# Designing a minibinder against an Arthrobacter ferredoxin

The target was a ferredoxin from Arthrobacter sp. HMWF013.

Target sequence: MGAELRHQRAAGGLVSAHIVAKRETCIGAGQCVFADPDAFDQDDDGWVVVLQADPASPDAIARAKEAVNVCPSRSISVLTRPEPGAGTGEAG

Starting binder sequence: PKERIREILRIIIEIGEREGEPELYREFAKIVEDEFSERMVELALKFAKKNPERFKRIAKKFIKRARQ

Predicted starting complex, target first:
């Protein structure tokens, strides 16, 4: 119900997703890399690095959201926006 | 309770022996036994099987920060 309905509600488009990682709050737990190694890595100091900030498929978005869920410092967020031309919902 | 986590961690340790890094993987397992949920140790095992070179690098950084 959710994903298919959400796509149709966005009328003529999909939601886009963007990964945000806050290095300044990162405690280097590494759990985001274990959850989504295609999108996340760590630098030499153990701080989060985003390899792919714009997941394009539903599966990639789901993996990124799992990384958000497991991050103990909440340094990872996934922002979703309607695609251009999605239509309704701009009333605000 | 922790029996499934320990089973999964034993498999991770076996991977470390094949990868020539037995102490690295044992230290990782020691730290995460009480810190990771069952889901997280499952994800760690999946990662270690799929990309052991990258797992080694990430495990080293994880242990370094956990010691601080």
């Amino acid at each position: 119900m959710g994903a298919e309905l959400r796509h149709q509600r966005a009328a003529g488009g999909l939601v886009s997703a963007h990964i945000v990682a806050k290095r300044e709050t990162c405690i280097g737990a590494g759990q985001c890399v274990f959850a989504d190694p295609d999108a996340f890595d760590q630098d030499d100091d153990g701080w989060v690095v985003v390899l792919q900030a714009d997941p394009a498929s539903p599966d990639a978005i789901a993996r990124a959201k799992e990384a958000v869920n497991v991050c103990p410092s909440r340094s990872i967020s996934v922002l979703t926006r309607p695609e251009p031309g999605a239509g309704t919902g701009e009333a605000g | 309770p922790k029996e499934r986590i320990r089973e999964i961690l034993r498999i991770i340790i076996e991977i470390g022996e094949r990868e020539g890094e037995p102490e690295l993987y044992r230290e990782f397992a020691k730290i995460v036994e009480d810190e990771f949920s069952e889901r997280m140790v499952e994800l760690a095992l999946k990662f270690a099987k799929k990309n052991p070179e990258r797992f080694k690098r990430i495990a080293k950084k994880f242990i370094k920060r956990a010691r601080q």

All structures and binding outcomes described here were predicted by computer rather than measured.

## 1. K61R

K61, in the binder's fourth helix, hydrogen-bonded to the backbone of target Q42 and D43 and lay against D43. When K61R was introduced, the predicted complex was about as tight as before. Arginine kept the bond to D43 and touched target Q42 and G46, so the two long, basic side chains seemed interchangeable here. The starting design remained the parent.

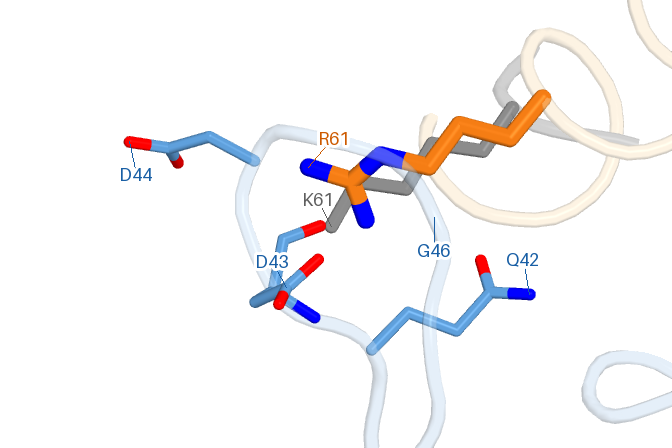
K61R near target Q42, D43, D44 and G46, with the old side chain gray, the new one orange and target residues blue. Only one of the repeated predictions is pictured each time, with dashes for its possible hydrogen bonds; only those that persist from model to model count as bonds in the text.

## 2. K46R

K46, in the binder's third helix, had no lasting contact with the target. The K46R variant was predicted to bind about as strongly as the parent. Arginine found no stable partner either, which probably explains the tie, and the mutation was set aside.

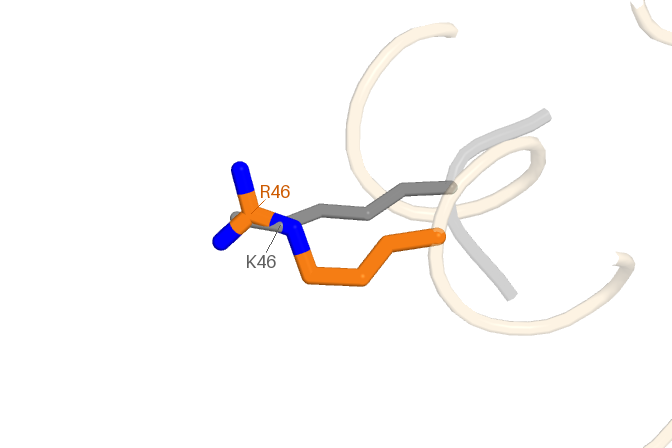
K46R, with no target residue close enough to be drawn.

## 3. R54A

Binder R54, in helix 4, formed a salt bridge with target D41, lay against P37 and hydrogen-bonded to the backbone of P37 and F40. With R54A, the binder's predicted hold on the target loosened. The variant could not be placed reliably, and alanine's inability to make those polar contacts was a plausible cause. The parent stayed.

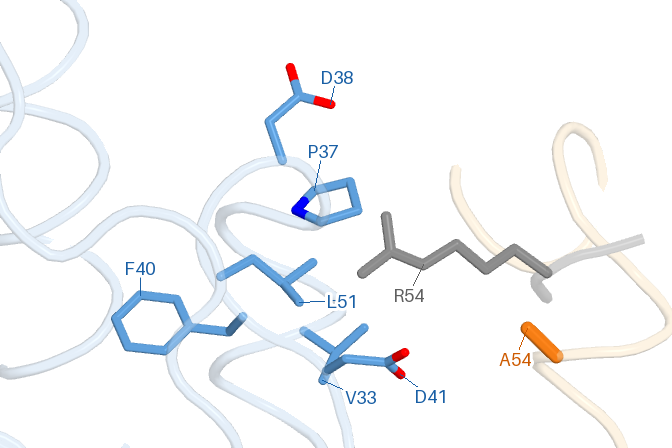
R54A beside target V33, P37, D38, F40, D41 and L51.

## 4. I58H

Binder I58, in helix 4, rested against target V33, F34 and Q42. Predicted binding with I58H improved. Histidine kept those contacts and added hydrogen bonds to target D41 and Q42. This spot lies where a hydrophobic patch meets a polar strand, and a ring with polar nitrogens probably suited both. The variant became the parent.

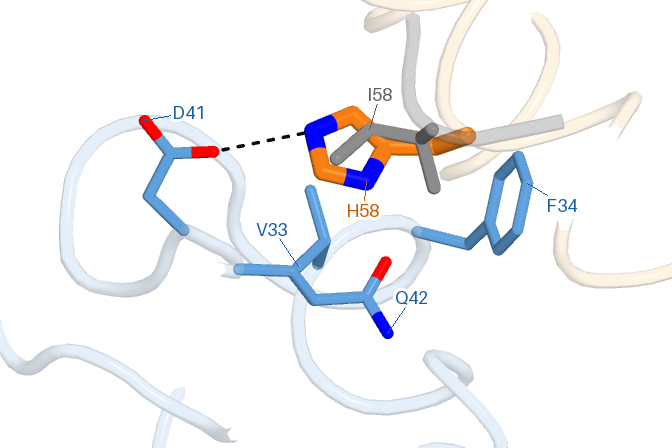
I58H among target V33, F34, D41 and Q42.

## 5. R54A+H58E

Binder R54 and H58 both bonded to target D41, with R54 also engaging P37 and F40, and H58 engaging V33, F34 and Q42. The R54A+H58E variant roughly kept its predicted affinity.

Alanine made no lasting contact. Glutamate sat near the like charge of target D41 but still touched V33 and F34 and hydrogen-bonded to Q42. Binder A44 and K61 gained backbone bonds to target F34 and Q42, respectively. These may have compensated, though the contacts did not fully explain the tie. Neither mutation was kept.

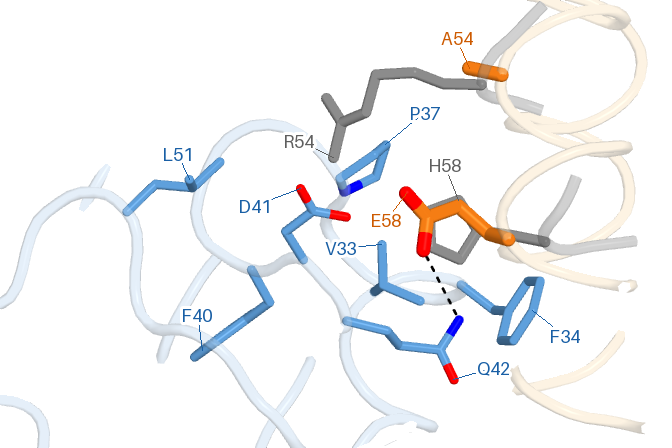
R54A+H58E with target V33, F34, P37, F40, D41 and Q42.

## 6. R39Q+R65T

Binder R39, in helix 3, touched target E66, while R65, in helix 4, hydrogen-bonded to the backbone of target I27 and G28. Following R39Q+R65T, the binder was expected to bind far less tightly. No dependable arrangement of the complex emerged. Losing two positive charges against an acidic target may have mattered, but the mutations' effects could not be separated. Both were discarded.

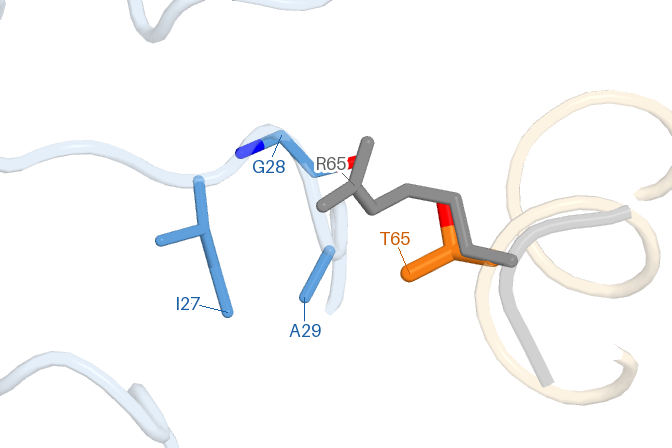
R65T near target I27, G28 and A29, with the variant laid onto the earlier design's pose.

## 7. K61R+F62Y

In binder helix 4, K61 bonded to the backbone of target D43, and F62 lay against target Q31 and F34. When K61R+F62Y was introduced, the modelled complex was tighter.

Tyrosine kept the ring contacts and added a hydrogen bond to target Q31, while arginine touched target G46. K61R had been neutral in the starting design, which hinted that the new hydroxyl helped, but F62Y was never tested alone. Both mutations were carried forward.

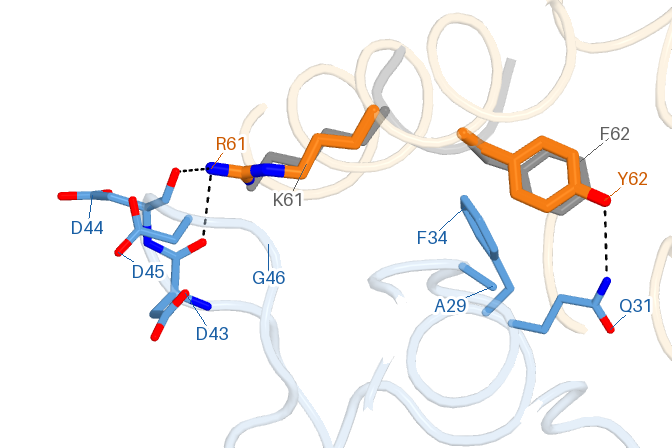
K61R+F62Y with target A29, Q31, F34, D43, D44, D45 and G46.

## 8. F47L

Binder F47, in helix 3, covered target V33, F34 and P37. The F47L variant was predicted to bind much more weakly than the parent, and its position on the target was uncertain. Leucine is also hydrophobic, but it probably lacked the broad, flat surface needed to span this patch. F47 was retained.

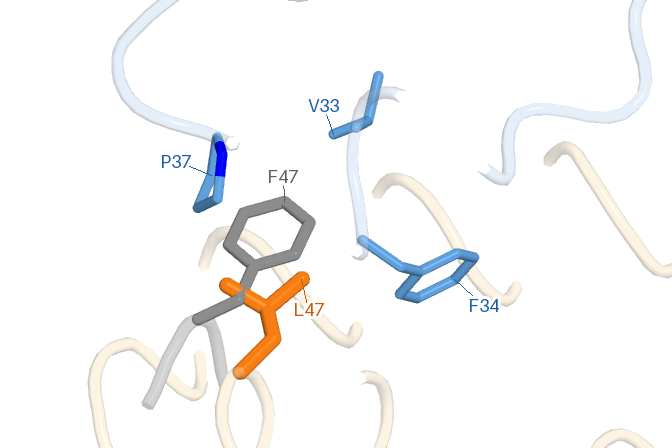
F47L facing target V33, F34 and P37.

## 9. R54M

Binder R54 still paired with target D41 and the backbone of P37 and F40. With R54M, the computed hold on the target loosened sharply, and no binding mode could be trusted. Methionine offers length without charge or hydrogen-bond donors, so arginine's polar tip probably mattered in this parent, although variant 5 had managed without it alongside E58. R54 stayed.

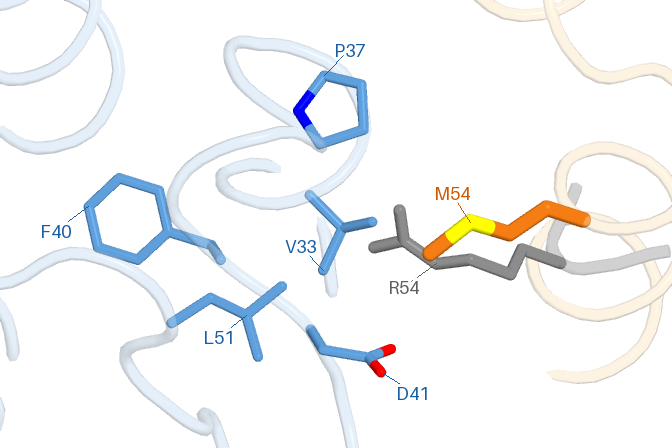
R54M beside target V33, P37, F40, D41 and L51.

## 10. R65Q

Binder R65 lay along the target's I27–G28–A29 loop and bonded to the backbone of I27. Predicted binding with R65Q worsened. Glutamine made a backbone hydrogen bond to target G28 but no longer lay along the loop. Arginine's reach and charge probably served this exposed backbone better, and it was kept.

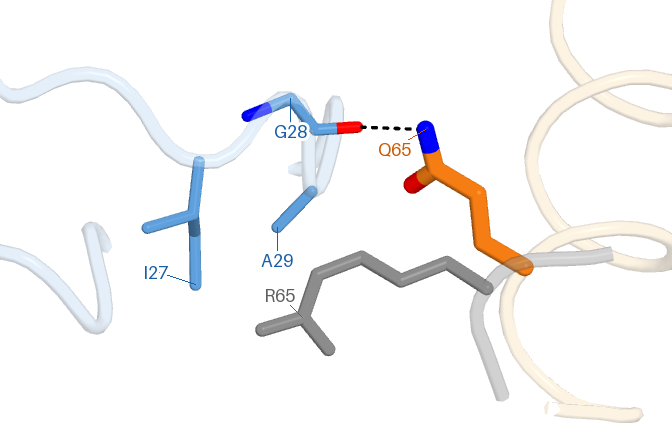
R65Q at target I27, G28 and A29.

## 11. M40H

Binder M40, in helix 3, touched target A35 and V70. The M40H variant lost predicted affinity. Histidine contacted target Q31 and V70 and bonded to the V70 backbone. However, binder F28 and F36 came away from target F34, and binder Y62 lost its bond to Q31. The rigid ring seemed to shift the interface at a cost that new contacts did not repay, so methionine stayed.

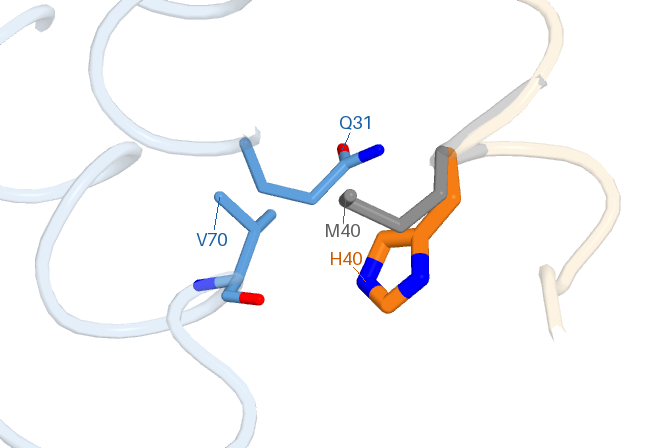
M40H near target Q31 and V70, with the old binder laid onto the new pose.

## 12. L43N+H58E

Binder L43, in helix 3, touched target A35, and H58 bridged target V33 and F34 to D41 and Q42. Following L43N+H58E, the binder was expected to bind far less tightly. The prediction gave no credible placement. The pair removed a hydrophobic side chain and put an acid near target D41, and either change could have contributed. Neither was adopted.

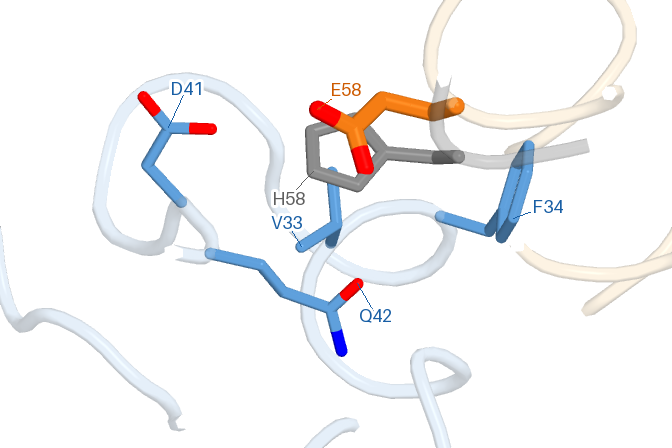
H58E with target V33, F34, D41 and Q42.

## 13. F55D

Binder F55, in helix 4, sat against target F34. When F55D was introduced, the predicted complex was much weaker and its geometry was unresolved. Aspartate probably gave up an aromatic contact while forcing a charge into hydrophobic surroundings. The parent was unchanged.

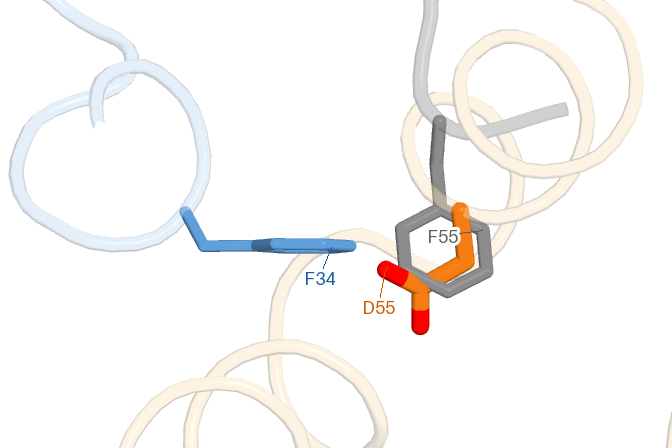
F55D next to target F34.

## 14. A59Y

Binder A59, in helix 4, only grazed target F34. The A59Y variant was predicted to bind much more weakly than the parent and had no well-defined position on the target. There was probably no room for tyrosine among the binder side chains already surrounding that ring. Alanine was kept.

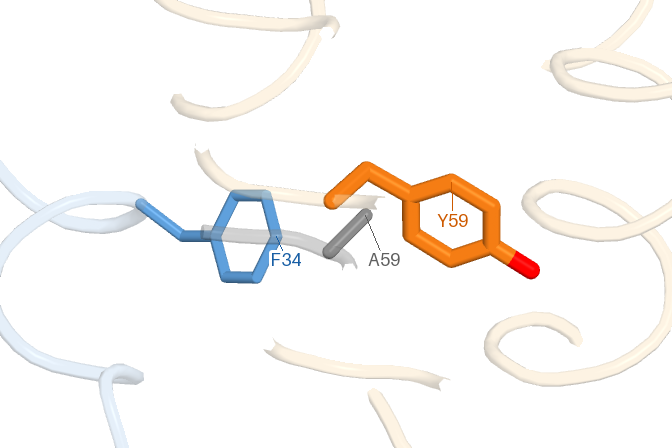
A59Y next to target F34.

## 15. Y62Q

Binder Y62 hydrogen-bonded to target Q31 and lay against Q31 and F34. With Y62Q, the modelled hold on the target loosened. Glutamine still touched F34 and bonded to the backbone of target A29, but it lost Q31. A polar group alone apparently could not replace a ring carrying a hydroxyl, and Y62 stayed.

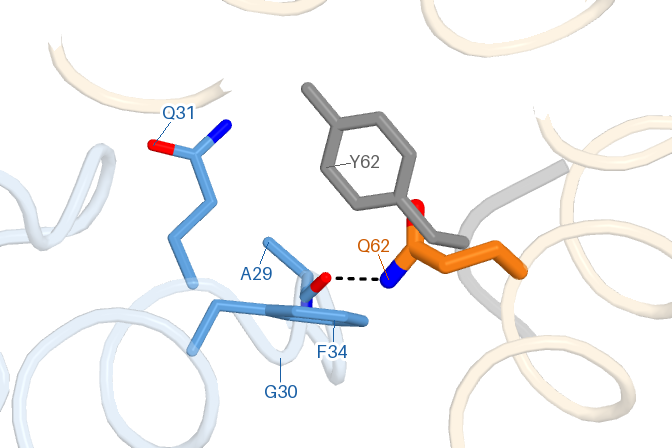
Y62Q with target A29, G30, Q31 and F34.

## 16. H58E

Binder H58 touched target V33, F34 and Q42 and hydrogen-bonded to D41 and Q42. Predicted binding with H58E alone worsened greatly. Glutamate still reached V33 and F34, but it lost both hydrogen bonds and sat close to the negative D41.

In variant 5, on an earlier parent and alongside R54A, glutamate had kept its bonding to Q42 and been tolerated. Repulsion without that compensation was therefore a possible explanation here. H58 was retained.

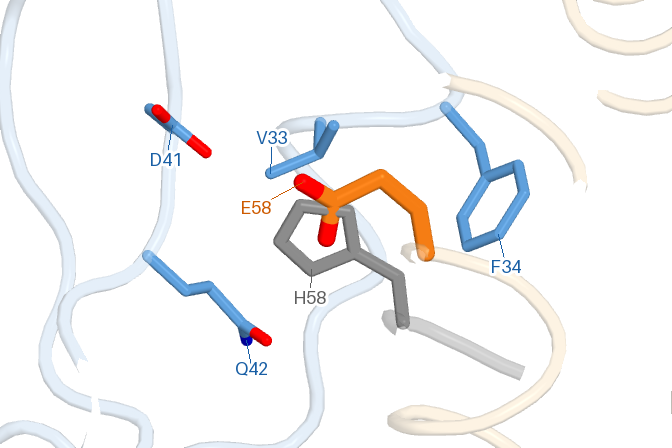
H58E among target V33, F34, D41 and Q42.

## 17. F55L

Binder F55 had target F34 as its only partner. The F55L variant lost a great deal of predicted affinity. Leucine still touched F34, but binder Y62 came away from that ring, M40 from target A35, and R65 from target A29. Together with F55D, this suggested that phenylalanine's size and shape helped seat its neighbors. It was kept.

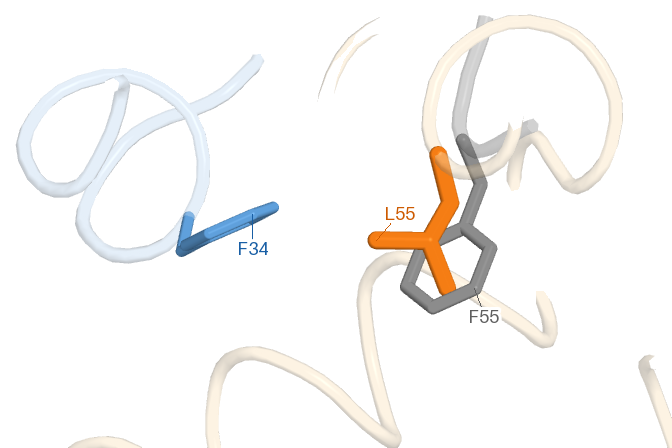
F55L against target F34.

## 18. N51D

Binder N51, in the loop between helices 3 and 4, had no persistent target contact. Following N51D, the binder was expected to bind more tightly. Aspartate made no lasting contact either, although binder M40 now reached target F34 and Y62 reached target A29. The cause was unclear, but aspartate may have steadied the start of helix 4. This variant became the parent.

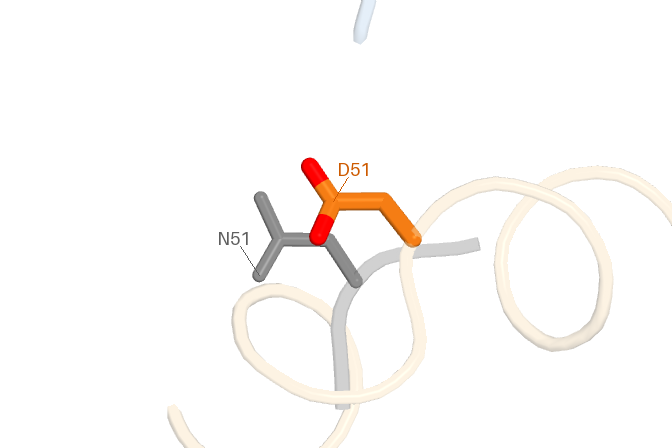
N51D, with no target residue close enough to be drawn.

## 19. K46R

Binder K46 now lay near the like charge of target R63. When K46R was introduced, the predicted complex was tighter. Arginine remained near R63 and touched it, but also formed salt bridges with target D36 and D38, which probably outweighed the repulsion. The same mutation had been neutral in variant 2, so the intervening changes may have brought these acids within reach. It was kept.

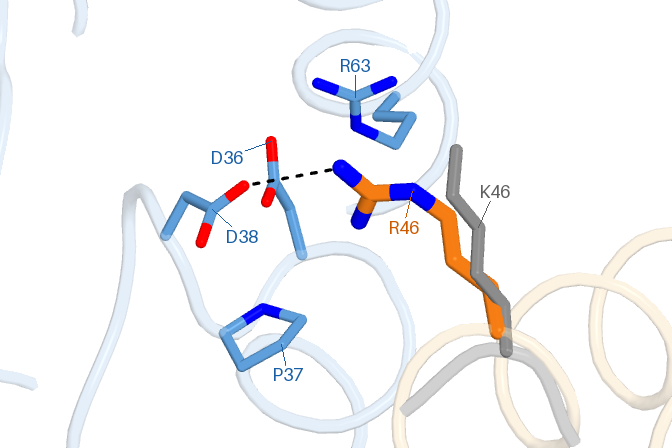
K46R with target D36, P37, D38 and R63.

## The resulting design

Variant 19 was the best overall, carrying K46R+N51D+I58H+K61R+F62Y. It was predicted to bind far better than the starting design, with a confidently modelled interface.

Final binder sequence: PKERIREILRIIIEIGEREGEPELYREFAKIVEDEFSERMVELALRFAKKDPERFKRHAKRYIKRARQ

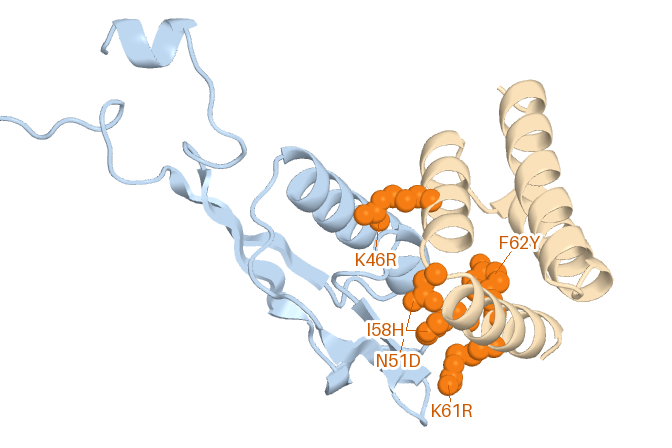
The whole final complex, with the target pale blue, the binder pale orange and the side chains that differ from the start as orange spheres.

## What this target wants from a binder

The predictions favored a hydrophobic cluster around target F34 and its neighbors V33, A35 and P37. Binder F28, F36, M40, L43, F47 and F55 supplied it. Positions 47 and 55 preferred phenylalanine even to leucine, position 40 preferred flexible methionine to histidine, and position 59 did better with alanine than with bulky tyrosine.

At the edge of that patch, the predictions favored rings able to form hydrogen bonds: binder H58 for target D41 and Q42, and binder Y62 for target Q31. Farther out, they favored long, basic side chains. Binder R46 paired with target D36 and D38, R54 paired with D41, and R65 followed the backbone of the I27–A29 loop. Lysine and arginine both served at binder position 61, and aspartate was preferred at 51 without touching the target.

The changes to avoid, by these predictions, were shrinking or crowding the aromatic cluster, burying a charge in it, removing the arginine at binder position 54 or 65, and placing an uncompensated acid beside target D41.